# Varying a nanobody against an OmpR/PhoB-type domain protein

The target is an OmpR/PhoB-type domain-containing protein from Streptomycetaceae. The site is a largely helical surface mixing hydrophobic and charged side chains, together with the nearby C-terminal stretch.

Target sequence: MRFKLLGQLQVHDGDRILTPRAHKLRVLLATLLVNHRQVLSIESLIDELWPQGPPRTALQALRVYISQLRKMLHESSANGRICLIGEPPGYCLSIDEGMLDVVEFDRHHELATTALEAHDEEAALRHFAAAANLWRSAPLAGLREGMLLQSAASRLEESWMAVEEGRITLEVRLGRRRGEAIARLRELIARNPYNERLHGLLMIALFLSGRSGEALQVYRTMRRRLVDELGIEPGDELRLVHQIVLDSDRAALEHAGMWTA

Starting nanobody: EVQLVESGGGLVQPGGSLRLSCTTSTSIDLIYLMGWYRQAPGKQRELVASITSSGSTNYADSMKGRFTISRDNARNTVFLEMNNLTTEDTAVYYCNAIDLLNIFSREDYWGQGTQVTVSS

Structure prediction before any mutation:
């Protein structure tokens, strides 16, 4: 039995597709999964299922949805390892850690960080890449109407950005797959148009690949967007990257010792 | 992550010479700027010399003409040749590196330091 939340919700038992078709069932299952092994109160579950206000029959509907999820979970080959328990003040879904892609993602991210602390950049890159490859698309897609899943999705997206930045940084540093790192950076900045760190990484990757003209264009486009849309100039770090691309020796000499004070 | 290892410090008489070495754990192609700093007891750490990836150098005014910084990219090593040493040069000397990929973290890499003592 596999549960996937790093994208649209998917539930698979071997080759069988068990993903609930009803929207409310998908929301309920995802909410229980992101909080696996935690008791969620009936009130929290009702607020998540009906963020615009619950119907008078909300409690009865919730009980029906729980019954339907229990039936689906009991049809799986993993029956003894998955429990949906009524436990005051609500419900708790218990699963094995290897069943949820979010748990596997977090494990690889932690292993990558541990590898960096041990100065093992090869292992760190493998774990960052493994974590990033679990990401199919935006997590909990189509399910984020309530506060619990909105909060979970925001947390996962922050973690994924850290994972992708780690992967890209190591690919550039180790001289591996720079063309693919550049392509991923272009996709990331399309979705994060004000993120100066991502634009800086793209400029550096282009510069190290002998593509300085493209790096300068990245800076001009970013600066124009910041000025026109936010009324601000780029920060000191992005401006330093720009100067390095224009004249690496002069920029380095002007900034010698600037970080030691 | 870049690790820096200094060597070549020690005790020398006034007027003497020393050669300090700093070796990096990774290719220095990504090291934008490397330098030597020193810290005497009770004083702030100060720049001694720096060198860019292309070999351009910068020296603190008081070291100009006595100290030479150079770089061996094949060995991932930066050297500081120190000549005509005086007791004022007694300090712990630190290697520093600025990685192009760390500009946004504003974190430098630092060695453990090597002691230089100039005394009669």
């Amino acid at each position: 039995m596999r549960f996937k939340l790093l994208g649209q919700l998917q539930v698979h038992d071997g080759d069988r597709i068990l993903t609930p078709r009803a929207h409310k069932l998908r929301v309920l299952l995802a909410t229980l999964l992101v909080n696996h092994r935690q008791v969620l109160s009936i009130e929290s579950l009702i607020d998540e299922l009906w963020p615009q206000g619950p119907p008078r029959t909300a409690l009865q509907a919730l009980r029906v949805y729980i019954s339907q999820l229990r039936k689906m979970l009991h049809e799986s080959s993993a029956n003894g390892r998955i429990c949906l328990i009524g436990e005051p003040p609500g419900y708790c879904l218990s699963i094995d850690e290897g069943m949820l892609d979010v748990v596997e993602f977090d494990r690889h991210h932690e292993l990558a960080t541990t590898a960096l602390e041990a100065h093992d950049e090869e292992a760190a890159l493998r774990h960052f890449a493994a974590a990033a490859n679990l990401w199919r698309s935006a997590p909990l897609a189509g399910l984020r109407e309530g506060m619990l899943l909105q909060s979970a999705a925001s947390r996962l997206e922050e973690s994924w950005m850290a994972v992708e930045e780690g992967r890209i940084t190591l690919e550039v540093r180790l001289g591996r797959r720079r063309g693919e790192a550049i392509a991923r950076l272009r996709e990331l900045i399309a979705r994060n148009p004000y993120n100066e760190r991502l634009h800086g990484l793209l400029m550096i990757a282009l510069f190290l690949s002998g593509r300085s003209g493209e790096a300068l264009q990245v800076y001009r486009t970013m600066r124009r967007r910041l000025v026109d849309e936010l009324g601000i100039e780029p920060g000191d770090e992005l401006r330093l990257v720009h100067q390095i691309v224009l004249d690496s020796d002069r920029a380095a000499l002007e900034h010698a010792g600037m970080w030691t004070a | 992550e870049v690790q820096l290892v200094e060597s070549g410090g020690g005790l020398v008489q006034p007027g003497g010479s020393l050669r300090l070495s700093c070796t990096t754990s990774t290719s220095i192609d990504l090291i934008y700027l490397m330098g030597w700093y020193r810290q005497a007891p009770g004083k702030q750490r100060e720049l001694v010399a720096s060198i860019t990836s292309s070999g351009s150098t910068n020296y603190a005014d008081s070291m100009k003409g006595r100290f030479t910084i150079s770089r061996d990219n094949a060995r991932n090593t930066v050297f500081l040749e120190m000549n005509n040493l005086t007791t004022e040069d007694t300090a712990v000397y630190y290697c520093n590196a600025i990685d192009l990929l760390n500009i946004f973290s504003r974190e430098d890499y630092w060695g453990q330091g090597t002691q230089v003592t100039v005394s009669s």

Residues are numbered sequentially along each chain, without an antibody scheme. All structures and outcomes here are computed, so experiments could tell a different story.

Every substitution is in the nanobody. Each variant is built from and compared with the incumbent, the best design so far.

## Aspartate 29 to glutamate, asparagine 102 to lysine, serine 105 to aspartate

Asp29 in CDR1 has no stable contact, while in CDR3 Asn102 grazes the target's Arg173 and Ser105 its Arg197. Predicted binding improves after these substitutions, and the variant becomes the incumbent.

Asp105 forms a salt bridge with Arg197, whereas Glu29 only brushes the target's Leu208 and Lys102 its Arg173. The new charge pair is a plausible cause, though it is not tested alone.

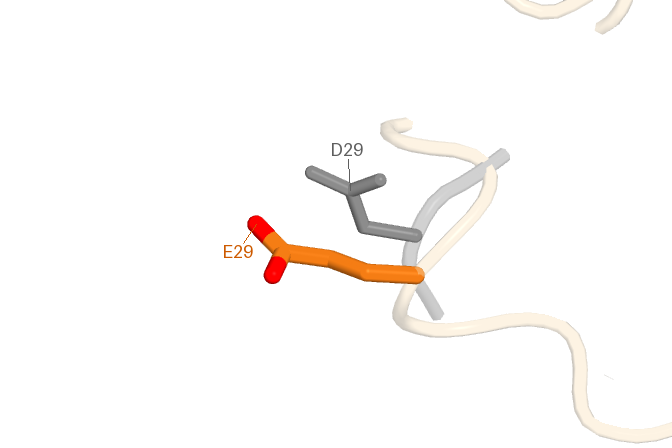
Aspartate 29 to glutamate, with no target residue near enough to draw; close-ups show old side chains gray, new ones orange and target residues blue. Here and below, any dashes link polar atoms that lie close in one sampled model; the discussion ignores those that don't recur across predictions.

## Serine 54 to asparagine, phenylalanine 104 to histidine

Ser54 in CDR2 hydrogen-bonds to the target's Asp249. Phe104 in CDR3 nestles among the target's Glu196, Arg197, Gly200, Glu237 and Leu238. Versus the incumbent, this variant is predicted to bind far worse and is discarded.

No reliable binding arrangement emerges. The smaller, more polar histidine may fill the pocket poorly, but either substitution could contribute.

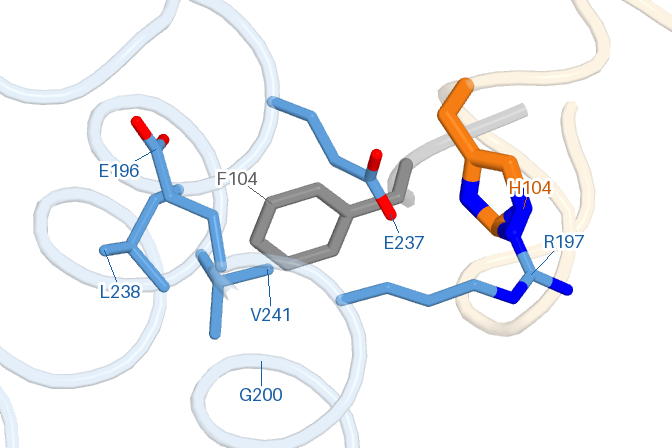
Phenylalanine 104 to histidine, with the target's Glu196, Arg197, Gly200, Glu237, Leu238 and Val241.

## Leucine 33 to tyrosine, leucine 101 to tyrosine

Leu33 in CDR1 rests against the target's Ala252 and Ala256, and Leu101 in CDR3 against its Thr169, Val172 and Arg173. The thing to know about this pair is that it greatly weakens the modelled interaction, so it is dropped.

Tyr101 additionally reaches the target's Leu201, Ile204 and Leu208, but Tyr33 loses Ala252. The nanobody's Leu30 also leaves Leu208, and its Gln3 leaves the target's His119. The bulky rings may displace neighbors: touching more residues need not mean fitting better.

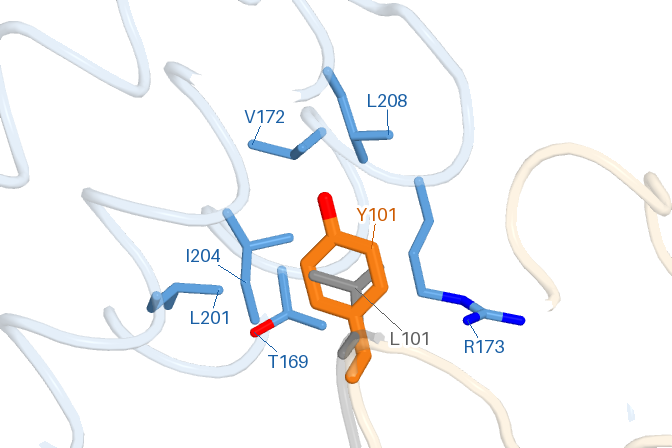
Leucine 101 to tyrosine, with the target's Thr169, Val172, Arg173, Leu201, Ile204 and Leu208.

## Phenylalanine 104 to serine

Phe104 fills its pocket while its backbone hydrogen-bonds to the target's Arg197. Carrying serine here, the nanobody is predicted to be a much weaker binder, and the incumbent stays.

The complex cannot be modelled with confidence. This substitution comes alone and implicates the side chain directly: the large hydrophobic ring probably anchors the loop.

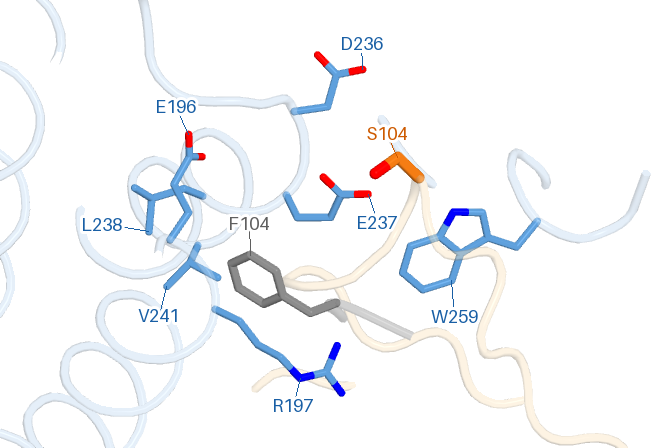
Phenylalanine 104 to serine, overlaid on the earlier pose, with target residues including Glu196, Arg197, Glu237 and Leu238.

## Threonine 26 to asparagine

Thr26 in CDR1 skims the target's Arg173. Computed engagement of the target persists essentially unchanged, and Thr26 is retained.

Asn26 lightly touches the target's Glu121 and Arg173. The nanobody's Leu100 gains contact with Ile204, while its Gln3 and Tyr37 lose hydrogen bonds. This peripheral position seems to accept either small polar residue.

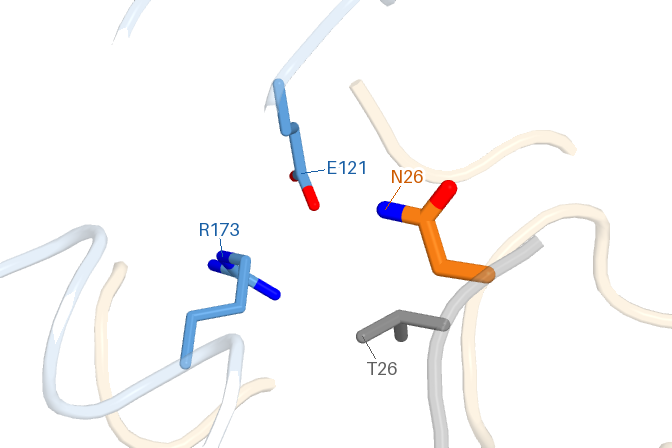
Threonine 26 to asparagine, with the target's Glu121 and Arg173.

## Isoleucine 103 to arginine

Ile103 in CDR3 lies against the target's Glu237 and Val241. In the model, arginine here seems strongly unfavorable to binding, and it is rejected.

The nanobody no longer has a dependable placement. Although Glu237 offers an opposite charge, the spot probably needs a compact hydrophobic side chain against Val241.

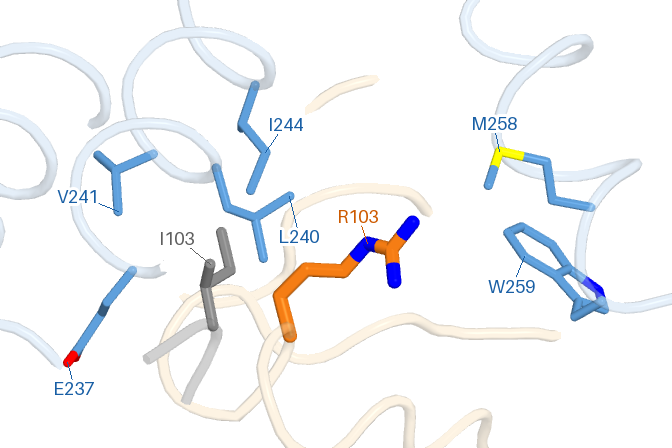
Isoleucine 103 to arginine, with target residues including Glu237, Leu240, Val241 and Ile244.

## Isoleucine 28 to leucine, asparagine 58 to aspartate

Ile28 in CDR1 makes no lasting contact, and Asn58 in CDR2 leans on the target's Leu253. Binding is predicted to improve after these substitutions, and both are carried forward.

Leu28 still has no steady partner, and Asp58 still meets Leu253. The nanobody's Arg106 settles against the target's Glu237, while its Glu1 loses packing with His119. The contacts do not clearly explain the gain.

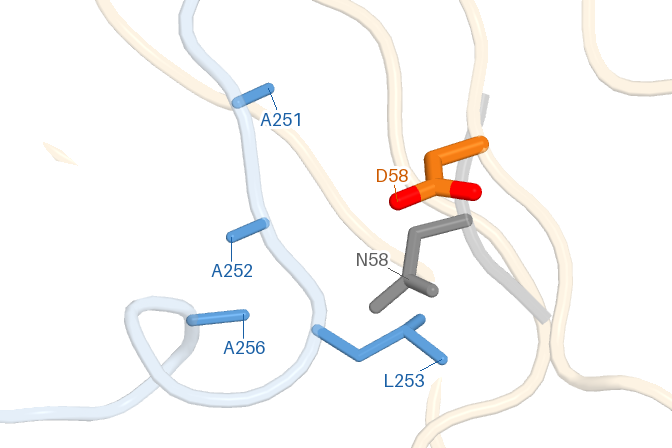
Asparagine 58 to aspartate, with the target's Ala251, Ala252, Leu253 and Ala256.

## Aspartate 58 to asparagine

This reverses the substitution beside the target's Leu253 while keeping Leu28. Versus the incumbent, the variant is expected to bind about equally well, so Asp58 stays.

Asn58 makes the same contact. Charge here appears unimportant, which hints that Leu28 contributes to the preceding gain, perhaps by shaping CDR1.

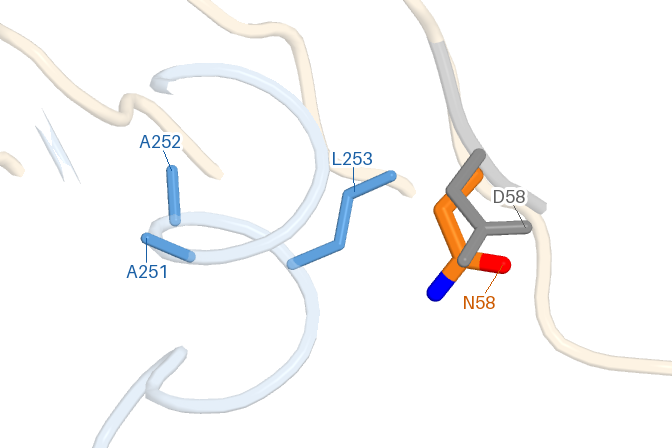
Aspartate 58 to asparagine, with the target's Ala251, Ala252 and Leu253.

## Aspartate 58 to threonine, leucine 100 to valine, arginine 106 to methionine

Asp58 meets the target's Leu253. In CDR3, Leu100 contacts the target's Leu208 and Ile244, while Arg106 lies against its Trp259 and forms a salt bridge with Glu237. Together the substitutions weaken the predicted interaction, and none is kept.

Thr58 has no stable contact, Val100 meets only Ile204, and Met106 just grazes Glu237. Shorter hydrophobic reach and the missing salt bridge are both plausible causes.

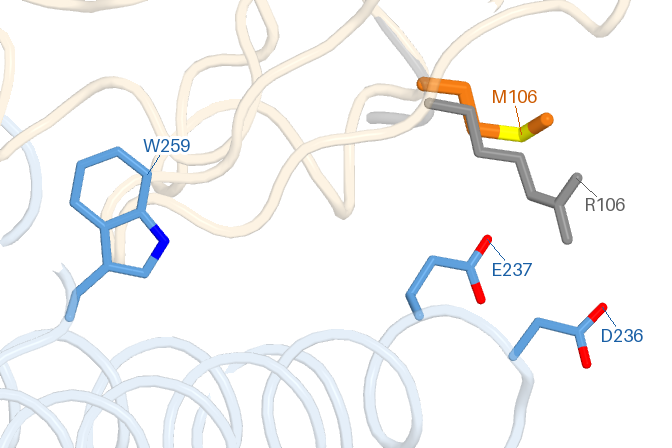
Arginine 106 to methionine, with the target's Asp236, Glu237 and Trp259.

## Serine 54 to histidine

Ser54 hydrogen-bonds to the target's Asp249. Carrying histidine, the nanobody is probably no different a binder by prediction, and serine remains.

His54 bonds to the target's Ser248 instead, apparently an even trade. This tolerance suggests that position 104 was the larger problem in the earlier Asn54 and His104 variant.

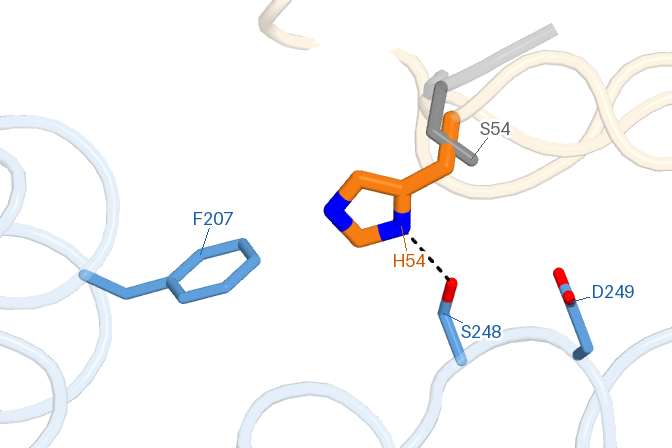
Serine 54 to histidine, with the target's Phe207, Ser248 and Asp249.

## Isoleucine 98 to proline, phenylalanine 104 to tyrosine, aspartate 108 to glutamate

Ile98 and Asp108, at either end of CDR3, touch the target's Trp259, and Phe104 occupies its pocket. Modelled engagement wanes sharply, and the variant is set aside.

No trustworthy complex results. Tyrosine's hydroxyl may crowd the pocket, or proline may distort the loop; the effects cannot be separated.

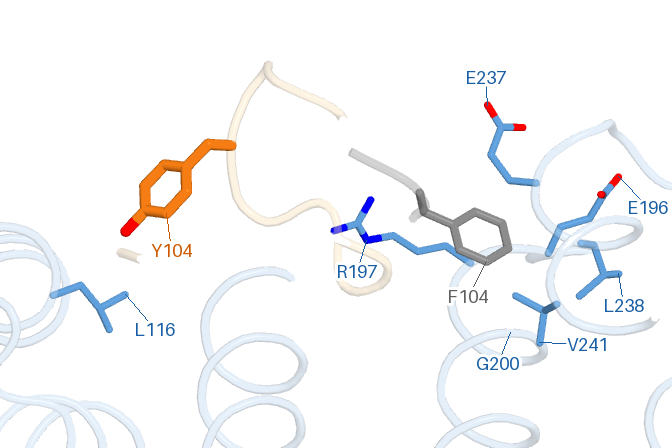
Phenylalanine 104 to tyrosine, overlaid on the earlier pose, with target residues including Glu196, Arg197, Gly200 and Leu238.

## Glutamate 107 to arginine

Glu107 in CDR3 only brushes the target's Trp259. Reversing its charge seems inconsequential for predicted binding, and Glu107 is kept.

Arg107 makes the same glancing contact, while the nanobody's Asp58 slips off Leu253. Charge probably matters little without a close partner.

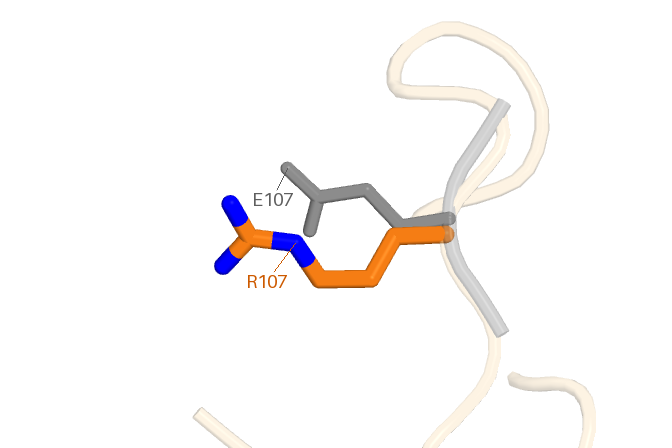
Glutamate 107 to arginine, with no target residue near enough to draw.

## Isoleucine 98 to lysine

Ile98 sits against the target's Trp259. Computed binding improves after this substitution, making the variant the incumbent.

Lys98 has no steady contact, but the nanobody shifts. Its Glu29, Tyr32 and Leu100 gain packing with the target's Leu208, Leu240 and Phe207, respectively, while its Leu33, Tyr37 and Ser54 lose contacts toward the target's C-terminus. The benefit is probably indirect, through better seating on the hydrophobic helices.

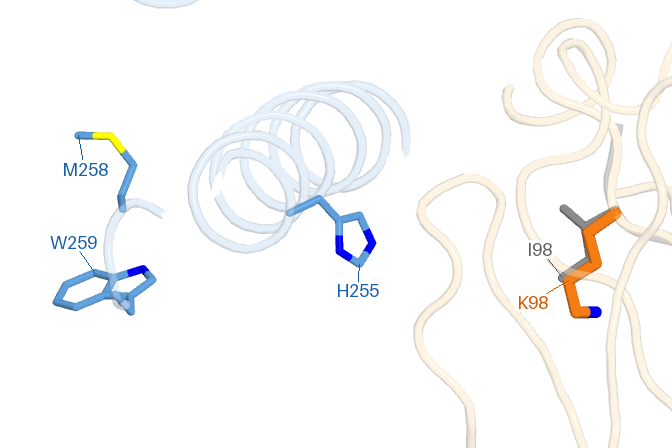
Isoleucine 98 to lysine, with the target's His255, Met258 and Trp259.

## Aspartate 99 to glutamate

Asp99 in CDR3 forms a salt bridge with the target's Arg173. Versus the incumbent, the variant is predicted to bind about equally well and is not adopted.

Glu99 preserves the bridge, and the nanobody's Leu101 gains contact with the target's Ile204. The flexible arginine likely accommodates either length of acid.

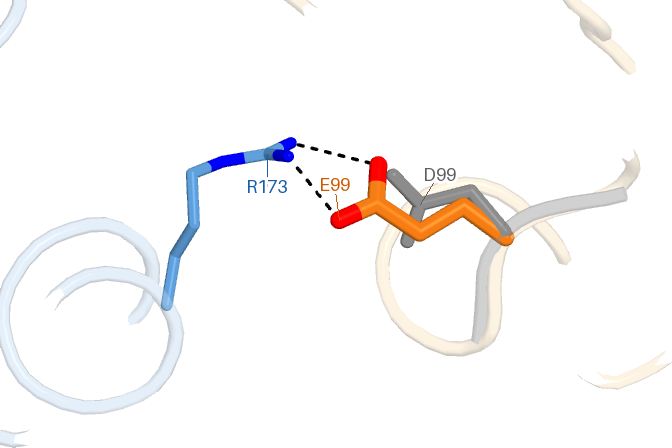
Aspartate 99 to glutamate, with the target's Arg173.

## Serine 53 to aspartate, leucine 101 to phenylalanine, phenylalanine 104 to glutamate

Ser53 in CDR2 skims the target's Ser248, Leu101 meets its Thr169, Val172 and Arg173, and Phe104 fills the pocket. These substitutions severely weaken the computed interaction and are discarded.

The model finds no convincing placement. Glu104 would remove the ring and put an acid near the target's Glu196 and Glu237, a likely liability, though the other substitutions may contribute.

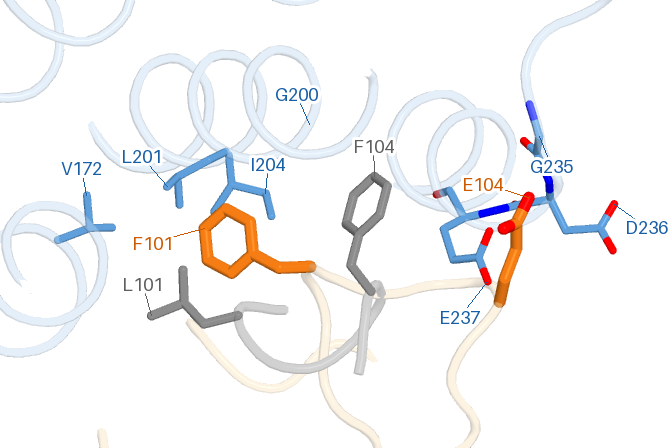
Leucine 101 to phenylalanine and phenylalanine 104 to glutamate, overlaid on the earlier pose, with target residues including Val172, Gly200, Ile204 and Glu237.

## Tyrosine 32 to phenylalanine, leucine 100 to glutamine, arginine 106 to lysine

Tyr32 in CDR1 contacts the target's Leu240 and Ile244, Leu100 its Ile204, Phe207, Leu208 and Ile244, and Arg106 pairs with its Glu237. Carrying these substitutions, the nanobody is expected to be a far weaker binder, so the incumbent stands.

Its position on the target becomes uncertain. Polar glutamine on a hydrophobic patch is the likeliest cause, although it is not isolated.

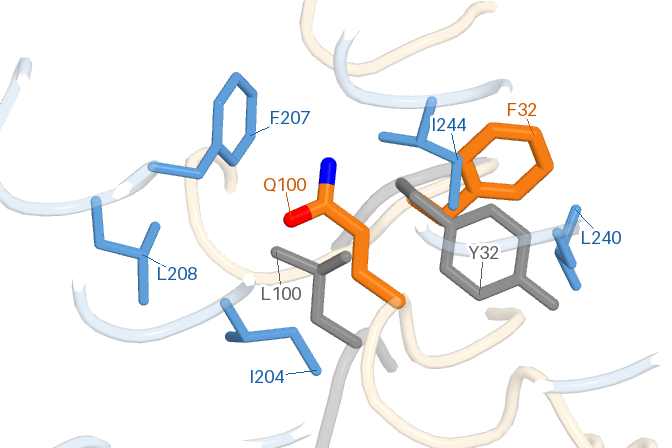
Leucine 100 to glutamine and tyrosine 32 to phenylalanine, overlaid on the earlier pose, with the target's Ile204, Phe207, Leu208, Leu240 and Ile244.

## The resulting design and what the target favors

The best design overall is the Lys98 variant, which also carries Leu28, Glu29, Asp58, Lys102 and Asp105. It has a confidently modelled interface and is predicted to bind far better than the starting nanobody.

Final sequence: EVQLVESGGGLVQPGGSLRLSCTTSTSLELIYLMGWYRQAPGKQRELVASITSSGSTDYADSMKGRFTISRDNARNTVFLEMNNLTTEDTAVYYCNAKDLLKIFDREDYWGQGTQVTVSS

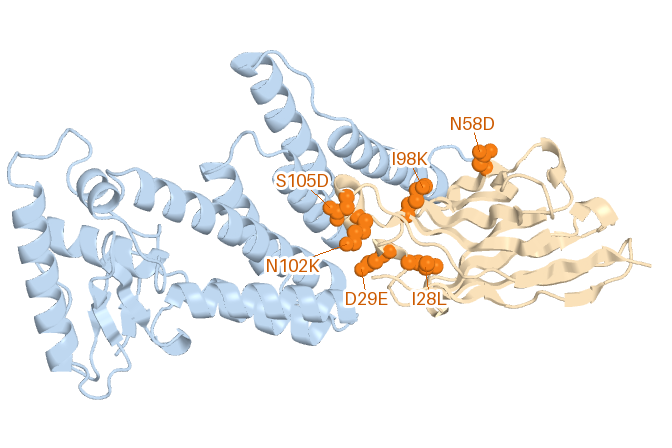
The final complex, with the target pale blue, the nanobody pale orange and side chains differing from the start as orange spheres.

The predictions favor a hydrophobic CDR3 center. The nanobody's Phe104 in the pocket around the target's Gly200 and Leu238, and its Ile103 against Val241, have the most direct support. Grouped substitutions suggest keeping Leu100 on the target's Ile204, Phe207, Leu208 and Ile244, and Leu101 beside Val172. The nanobody's Leu30 and Tyr32 extend this surface.

Around that center, the favored design matches charges: the nanobody's Asp99 (or glutamate) pairs with the target's Arg173, Asp105 with Arg197, Glu29 with Arg178, and Arg106 with Glu237. Nanobody positions 26, 54 and 107 show some latitude, and lysine is preferred to isoleucine at 98, even at the cost of contacts near the target's C-terminus.

The predictions argue against shrinking the hydrophobic anchors or making them polar or charged, and, less certainly, against aromatic bulk at position 101.